# Fitting a nanobody to a bacterial phosphatase, one side chain at a time

A lone histidine supplies the only aromatic ring in a mostly helical patch on our target, a bacterial protein of the low molecular weight phosphatase family. It shares the site with two leucines, two arginines and a spread of acidic side chains. The binder is a 121-residue nanobody (VHH) that meets this surface with all three of its CDR loops.

Target sequence: MNILFMCVANSARSQMAEGLARHLGANKVSVWSAGSAPTQVRPEATHVLGELGIDISTHSSKTIEAIPQEQIDTVITLCAEEVCPWFPGDPVRLHWPLTDPAKPESVPWEERLTAFRDCRDLLAEKIQAYLDQI

Starting nanobody: EVQLVESGGGTVQPGGSLRLSCEVSGTDVRIFRSGWDRQAPGKQRELVATISAGGNTRYADSVKGRFAISRDKDKNTVYLEMNNLKPEDTAVYYCDVLSYNFSPRRLTHSWGQGTQVTVSS

Predicted starting complex, target first:
């Protein structure tokens, strides 16, 4: 099963989801992520997945042009208040709305990590429940 | 390795109060979601309260307004304040911390040995 996680920036939610799903479902699924307006992987995302022993240092923020679009079976969108990007074709479409954990760089590092930890834990639970059903 | 030690249980009359404590080692209560479950005799274990890494709290409907979960980050300890206790609150109470295992690669809950709470007249 080939899963694509999408958000707008592909910097936080979809990056953590890719890392979590690839790790938890290593022999069940192949996983990608993309965004409609990619930026850079947030260091908070790398840090909080590192707390679980999951290394995403090789991840990049990218558009759907950088992934094997024709192979995607399921698209999972993670936007809560933003307009989620559209993925073409006829994949299975799921929507898991999650608040963007990204905060301005003026916010103290520990407060930024706390937001990412909460998002990470919600994602991990949803992903594990999803993987248990398939 | 995550280890949890619950304390503070006991016997009280209806309307009484207790404070449960859970000392956590092997992980940091700031990093992972923690909470309290309970299991009454002959019943399934049920979630009582949770506190997220960010400090957001959630409660079972049966205890909302009577119980309060909190933590002390400096002592790595999770608390449950239980007020206006009722006979139906009688159960073994377990501290519950979300943890990640590498073999198998899975999120799991770690629990302590539990502490007995008995509400009887």
């Amino acid at each position: 099963m080939n899963i694509l996680f999408m958000c707008v920036a592909n910097s936080a939610r979809s990056q953590m989801a890719e890392g979590l799903a690839r790790h938890l479902g290593a022999n069940k699924v192949s996983v990608w992520s993309a965004g409609s307006a990619p930026t850079q992987v947030r260091p908070e995302a790398t840090h909080v997945l590192g707390e679980l022993g999951i290394d995403i240092s090789t991840h990049s923020s990218k558009t759907i042009e950088a992934i094997p679009q024709e192979q995607i079976d399921t698209v999972i969108t993670l936007c809560a208040e933003e307009v989620c990007p559209w993925f073409p074709g006829d994949p299975v479409r799921l929507h898991w709305p999650l608040t963007d954990p990204a905060k301005p760089e003026s916010v103290p590092w520990e407060e930024r990590l706390t937001a990412f930890r909460d998002c990470r834990d919600l994602l991990a639970e949803k992903i594990q429940a999803y993987l248990d059903q398939i | 390795e995550v280890q949890l030690v619950e304390s503070g249980g006991g016997t009280v009359q209806p309307g009484g109060s207790l404070r449960l404590s859970c000392e956590v080692s092997g992980t940091d209560v700031r990093i992972f979601r923690s909470g309290w479950d309970r299991q009454a005799p002959g019943k399934q274990r049920e979630l009582v309260a949770t506190i997220s890494a960010g400090g957001n709290t959630r409660y079972a409907d049966s205890v909302k307004g009577r119980f309060a979960i909190s933590r002390d980050k400096d002592k790595n300890t999770v608390y449950l304040e239980m007020n206006n206790l009722k006979p139906e609150d009688t159960a073994v109470y377990y501290c519950d911390v979300l943890s990640y295992n590498f073999s198998p690669r899975r999120l799991t809950h770690s629990w302590g040995q539990g502490t007995q709470v008995t509400v009887s007249s």

All structures and binding outcomes here come from computer prediction, not laboratory measurement. Numbering runs sequentially along each chain, not by an antibody scheme. Each variant makes one replacement in the best design so far, called the parent.

## Ala53 to Ser

In CDR2, Ala53 rests against the target's Arg117 and makes a backbone hydrogen bond to its Asp118. The predicted verdict on serine is improved binding, and this variant becomes the parent.

Ser53 hydrogen-bonds to target Asp121. Elsewhere, binder Arg30 gains a salt bridge to target Glu51 and nears Arg117, while binder Ile31 and Leu98 give up contacts. A small polar residue may suit this charged surface, though the gain could also lie in the wider rearrangement.

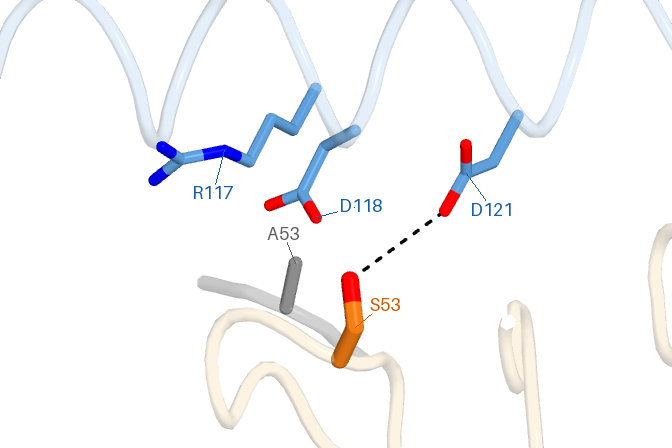
Ala53 to Ser, with the old side chain in gray, the new one in orange and target Arg117, Asp118 and Asp121 in blue. Each close-up shows one of several predicted models, with close polar atoms joined by dashes; some don't hold up in repeat predictions, and the text doesn't count them.

## Gly54 to Tyr

Next along CDR2, Gly54 only grazes the target's Thr114 and Asp118. Introducing tyrosine is predicted to lower binding sharply.

No reliable bound arrangement emerges. There may be no room for a ring, or the loop may need glycine's flexibility.

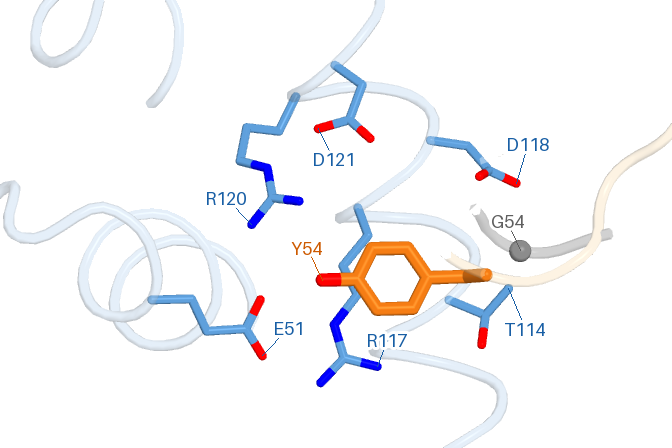
Gly54 to Tyr, near target Thr114, Arg117 and Asp118.

## Leu107 to Arg

Leu107 in CDR3 lies against target Leu24, Ala124, Glu125 and Gln128, and its backbone hydrogen-bonds to that glutamine. Looking at arginine, the computed verdict is strongly unfavorable.

The nanobody can no longer be placed with confidence. Despite the acid nearby, a long charged side chain probably fits poorly against the nonpolar leucine and alanine.

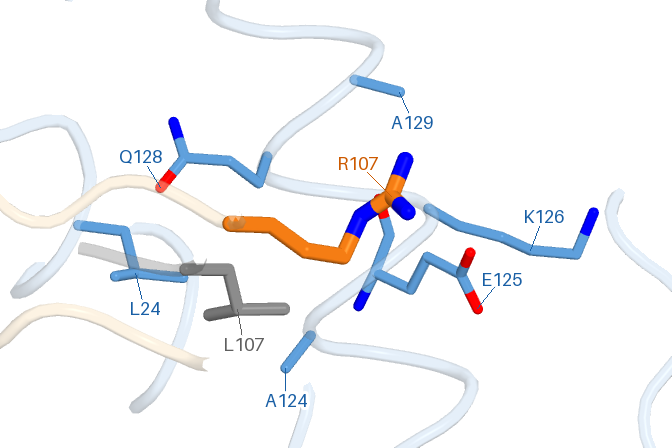
Leu107 to Arg, laid onto the parent's pose beside target Leu24, Ala124, Glu125 and Gln128.

## Ser53 to Asp

The parent's Ser53 hydrogen-bonds from CDR2 to target Asp121. With aspartate here, the binder is expected to be on par with the parent, so serine stays.

Asp53 makes only glancing contact with that acid. Losing the hydrogen bond at no evident cost suggests that the bond alone does not explain serine's advantage over alanine.

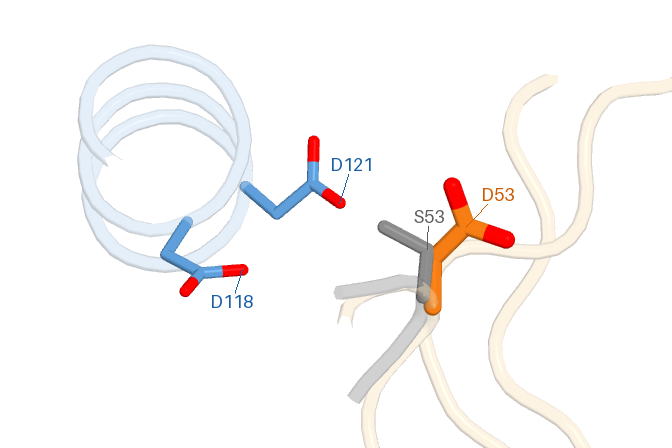
Ser53 to Asp, with target Asp118 and Asp121.

## Arg30 to Asp

Arg30 in CDR1 leans on target Glu51 and forms a salt bridge with it, while sitting close to the like charges of target Arg117 and Arg120. With aspartate, predicted binding goes down steeply.

The resulting complex is too uncertain to read. An acid might seem a good match for those arginines, but it likely trades the salt bridge for repulsion from the glutamate.

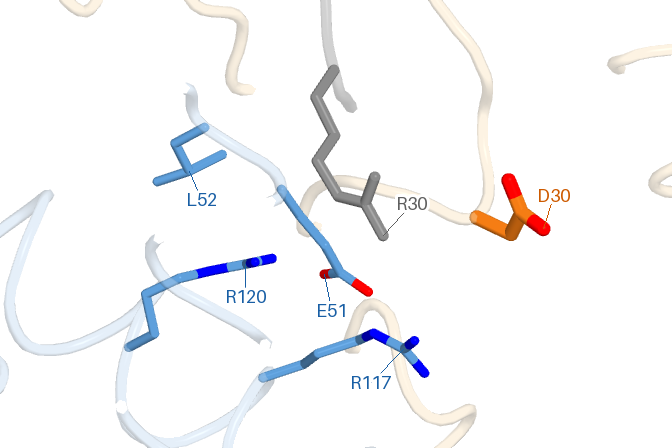
Arg30 to Asp, overlaid on the parent's pose with target Glu51, Arg117 and Arg120.

## Arg105 to Asn

Arg105 in CDR3 rests on the target's histidine, His23. Carrying asparagine, the binder is unchanged in modelled binding, and the parent is kept.

Asn105 still sits against the histidine and adds a hydrogen bond to it. Arginine's length and charge appear dispensable when a shorter polar residue maintains the contact.

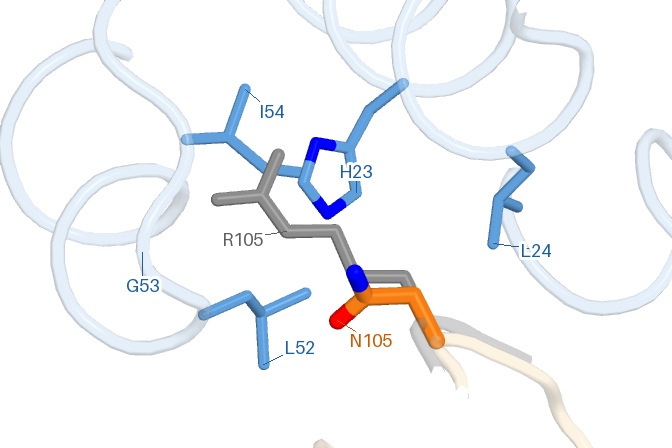
Arg105 to Asn, with target His23, Leu24 and Gly53.

## Tyr100 to Leu

In the parent, Tyr100 of CDR3 presses against target Leu52 and hydrogen-bonds to its backbone. The predicted verdict on leucine is greatly reduced binding.

The variant finds no convincing position on the target. Leucine is hydrophobic but has neither the flat ring nor the hydroxyl, and either could be what this spot needs.

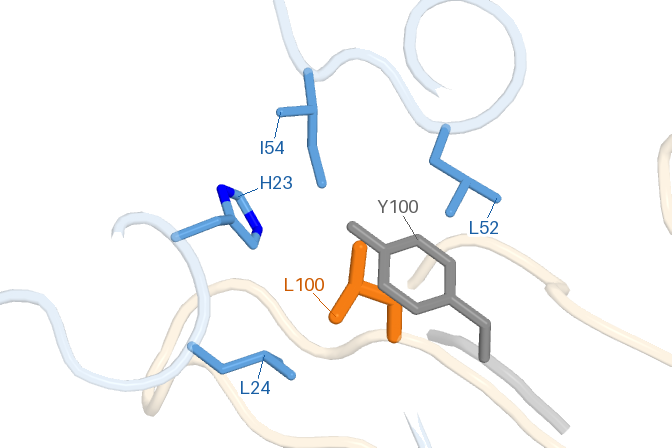
Tyr100 to Leu, among target His23, Leu24, Leu52 and Ile54.

## Leu107 to Glu

Back in CDR3, Leu107 touches target Leu24, Ala124, Glu125 and Gln128. Introducing glutamate is expected to lower binding substantially.

As with arginine, there is no dependable pose. Since both charges fare badly, the position probably calls for a nonpolar side chain, and the target's Glu125 may also repel an acid.

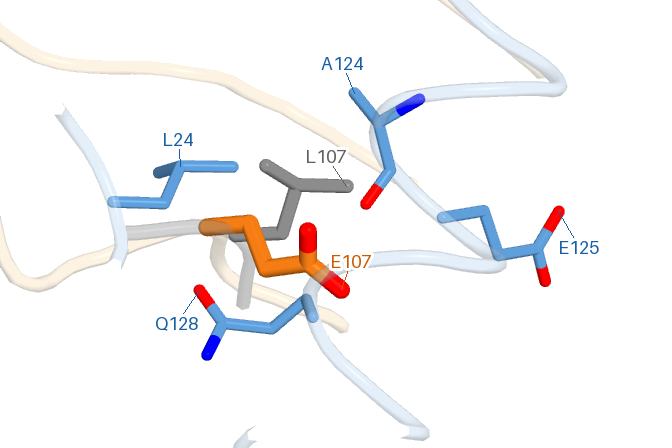
Leu107 to Glu, laid onto the parent's pose with target Leu24, Ala124, Glu125 and Gln128.

## Phe32 to Leu

Phe32 in CDR1 spans target Leu52, Asp121 and Ala124. For leucine, the computed binding verdict is favorable, and this variant is the new parent.

Of those partners, Leu32 keeps only Asp121, so the contacts do not explain the gain. Perhaps a less bulky side chain lets the surrounding interface settle more comfortably.

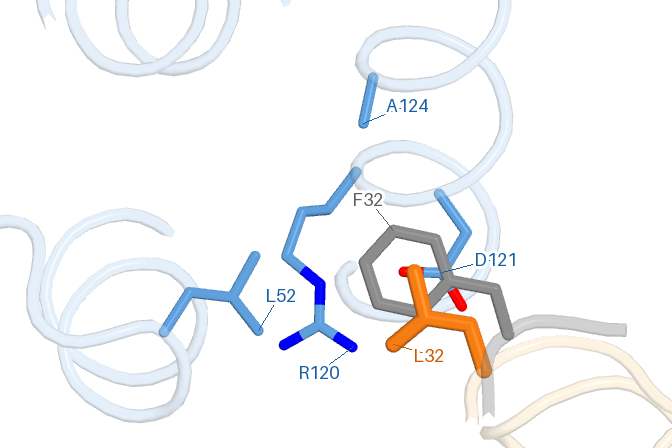
Phe32 to Leu, with target Leu52, Asp121 and Ala124.

## Arg106 to Thr

Arg106 in CDR3 lies along target Gln128 and forms a salt bridge with Asp132. Threonine here is predicted to make a poorer binder than the parent.

Thr106 loses both contacts and just brushes target Leu24. Binder Arg30 picks up contact with target Leu52, but hydrogen bonds vanish between binder Arg105 and the target's Gly53 backbone, and between the binder's Leu107 backbone and target Gln128. The arginine's reach and charge plausibly hold this stretch of loop in place.

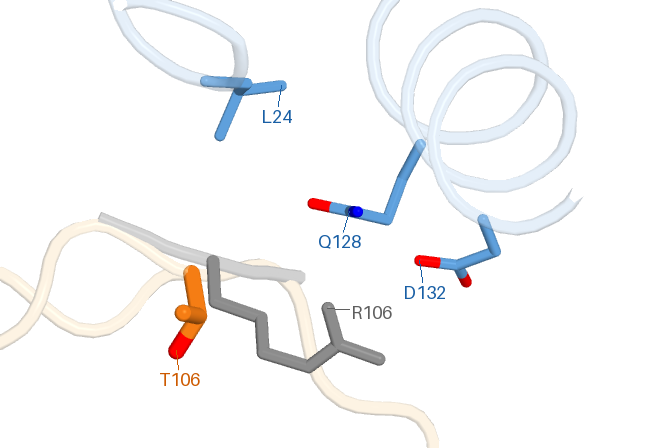
Arg106 to Thr, with target Leu24, Gln128 and Asp132.

## Phe102 to Arg

Phe102 in CDR3 sets its ring against target Leu52. With arginine, modelled binding goes down a long way.

Arg102 hardly meets that leucine. Binder Tyr100 gains a hydrogen bond to target His23, while binder Arg105 loses its bond to the target's Gly53 backbone. The likely problem is that a charged group makes a poor cover for a hydrophobic side chain.

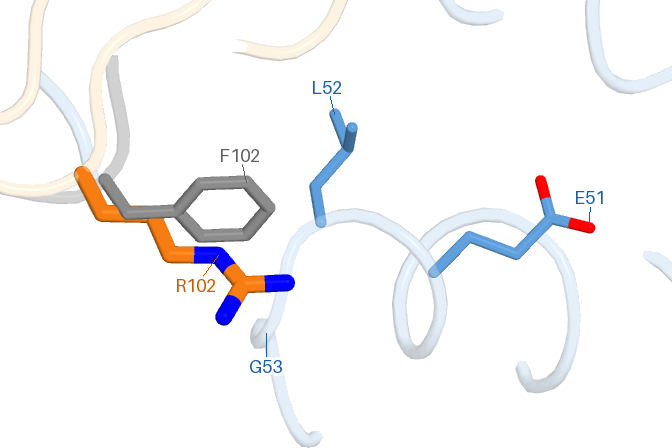
Phe102 to Arg, beside target Glu51, Leu52 and Gly53.

## Leu32 to Ala

The parent's Leu32 in CDR1 sits against target Asp121. Carrying alanine, the binder is severely impaired in predicted binding.

Ala32 scarcely reaches the aspartate, and CDR3 is affected too: Phe102 comes off target Leu52, and Arg105 loses its hydrogen bond to the target's Gly53 backbone. Some bulk at position 32 seems necessary to seat the rest of the interface.

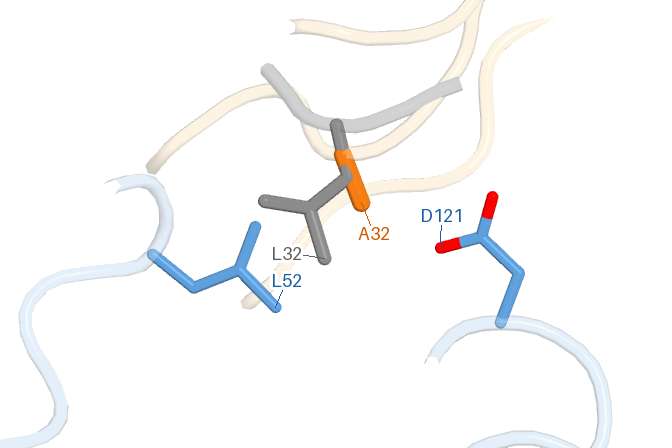
Leu32 to Ala, with the parent laid onto the variant's pose near target Leu52 and Asp121.

## Leu107 to Val

Leu107 still holds its CDR3 place against target Leu24, Ala124, Glu125 and Gln128. The computed verdict on valine is improved binding, and the variant takes over as parent.

Val107 drops the contact with Glu125 but keeps the others, including the backbone hydrogen bond to Gln128. Unlike arginine or glutamate, it preserves the position's hydrophobic character, and its compact shape may fit more neatly.

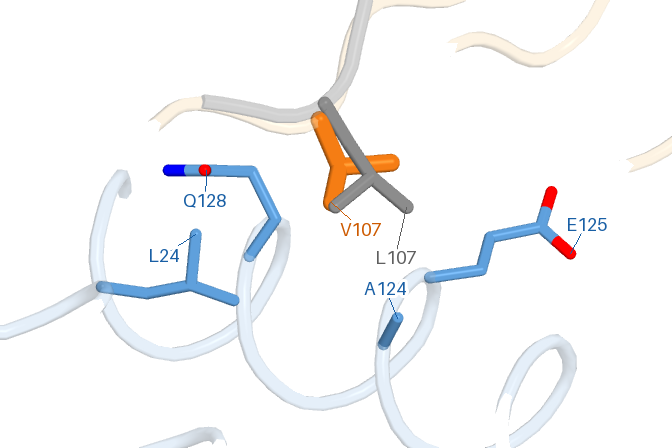
Leu107 to Val, with target Leu24, Ala124, Glu125 and Gln128.

## Ser52 to Gly

The binder's Ser52, in CDR2, hydrogen-bonds to target Asp118. Introducing glycine is predicted to leave binding intact, and the parent stays.

Gly52 has no stable contact with the target. Binder Arg30 gains a hydrogen bond to the target's Glu51 backbone and is no longer close to Arg117, while binder Tyr100 loses its bond to the target's Leu52 backbone. Either the serine's bond matters little or these shifts offset its loss.

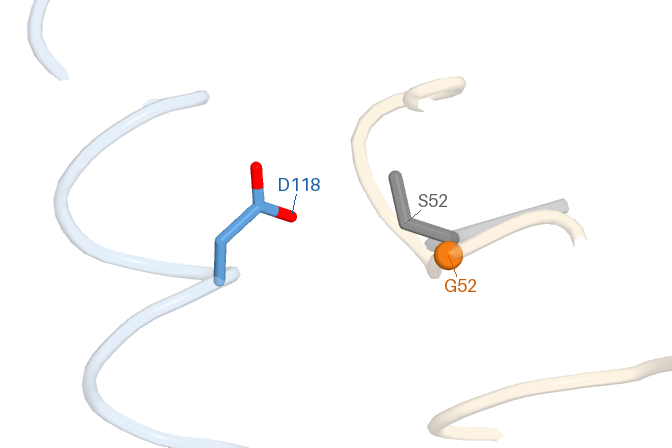
Ser52 to Gly, beside target Asp118.

## Leu32 to Ile

Leu32 in CDR1 continues to rest on target Asp121. Looking at its isomer isoleucine, the modelled binding verdict is unfavorable.

Ile32 touches the same aspartate, but binder Tyr100 loses its hydrogen bond to the target's Leu52 backbone. That bond also disappears harmlessly with Ser52 to Gly, so it is an incomplete explanation. Branching closer to the backbone may simply fit less well here.

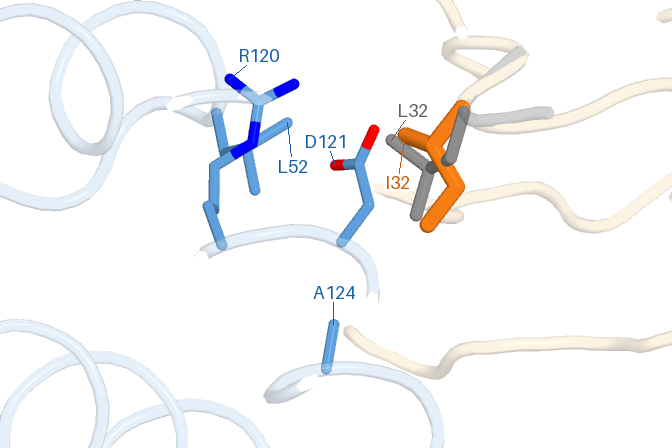
Leu32 to Ile, with target Leu52, Arg120, Asp121 and Ala124.

## Tyr100 to Lys

Tyr100 in CDR3 both covers target Leu52 and hydrogen-bonds to its backbone. Lysine here is expected to make a far poorer binder than the parent.

No trustworthy pose results. Lysine can donate a hydrogen bond and leucine offers nonpolar surface, yet neither substitutes, which suggests that tyrosine's ring, or its pairing with a hydroxyl, is what counts.

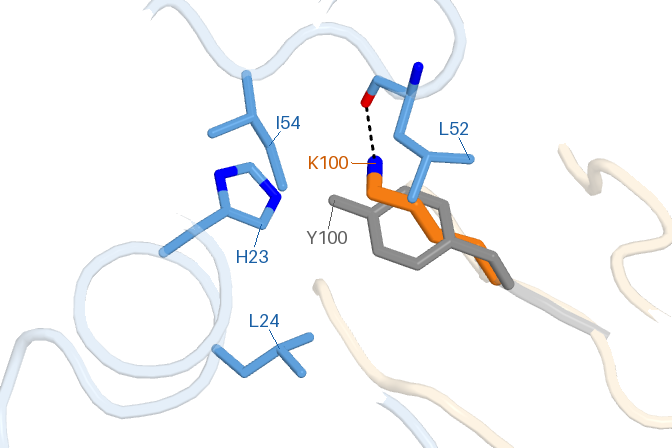
Tyr100 to Lys, among target His23, Leu24, Leu52 and Ile54.

## Ser52 to Thr

Ser52 in CDR2 offers its hydroxyl to target Asp118. With threonine, computed binding stays put, and serine is retained.

Thr52 keeps the hydrogen bond and also nestles against the aspartate. Together with the glycine variant, this suggests a position tolerant of small residues.

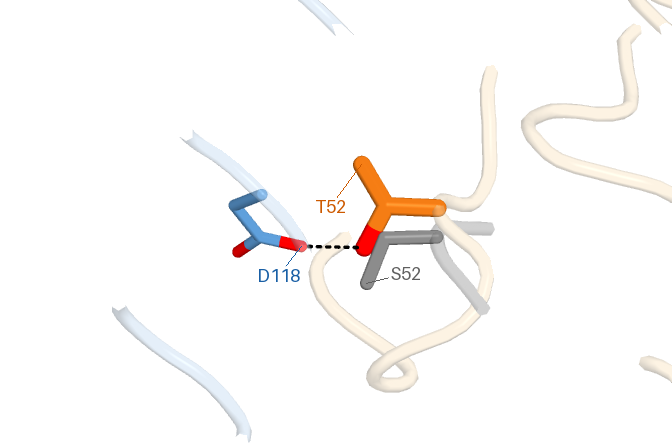
Ser52 to Thr, beside target Asp118.

## Leu98 to Lys

Leu98 in CDR3 lies against target Glu125. Carrying lysine, the binder is impaired in predicted binding relative to the parent.

Lys98 keeps the contact and adds a salt bridge to the glutamate, while binder Tyr100 loses its hydrogen bond to the target's Leu52 backbone. The new ion pair may not repay the cost of stripping water from lysine, especially as binder Arg33 already pairs with that acid.

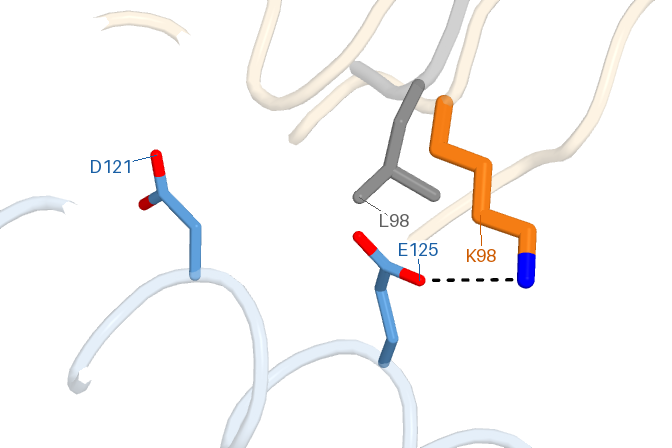
Leu98 to Lys, with target Asp121 and Glu125.

## The resulting nanobody

The best design carries Ala53 to Ser, Phe32 to Leu and Leu107 to Val, one modest replacement in each CDR. It is predicted to bind far better than the starting nanobody, with a confidently modelled interface.

Final sequence: EVQLVESGGGTVQPGGSLRLSCEVSGTDVRILRSGWDRQAPGKQRELVATISSGGNTRYADSVKGRFAISRDKDKNTVYLEMNNLKPEDTAVYYCDVLSYNFSPRRVTHSWGQGTQVTVSS

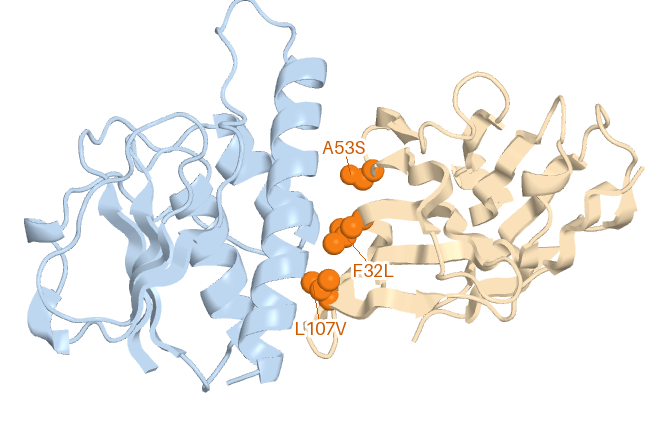
The whole complex, with the target in pale blue, the nanobody in pale orange and its Leu32, Ser53 and Val107 side chains as orange spheres.

## What this target wants

The predictions favor aromatic cover for the target's Leu52, supplied by binder Tyr100 and Phe102, and a compact hydrophobic residue at binder position 107 against target Leu24 and Ala124. At binder position 32, both size and shape count: leucine does better than phenylalanine or isoleucine, and far better than alanine.

Around these contacts, the predictions favor binder Arg30 opposite target Glu51 and binder Arg106 opposite target Asp132. Binder Arg33 pairs with target Glu125, though no variant tests it. There is more freedom elsewhere in the binder: position 53 takes a small polar residue, 52 accepts serine, glycine or threonine, and 105 accepts arginine or asparagine.

The binder changes they disfavor are either charge at 107, loss of the rings at 100 and 102, an acid at 30, a short threonine at 106 and a bulky ring in place of Gly54. They also favor leucine over lysine at 98, so even on this acid-rich surface an extra salt bridge need not improve predicted binding.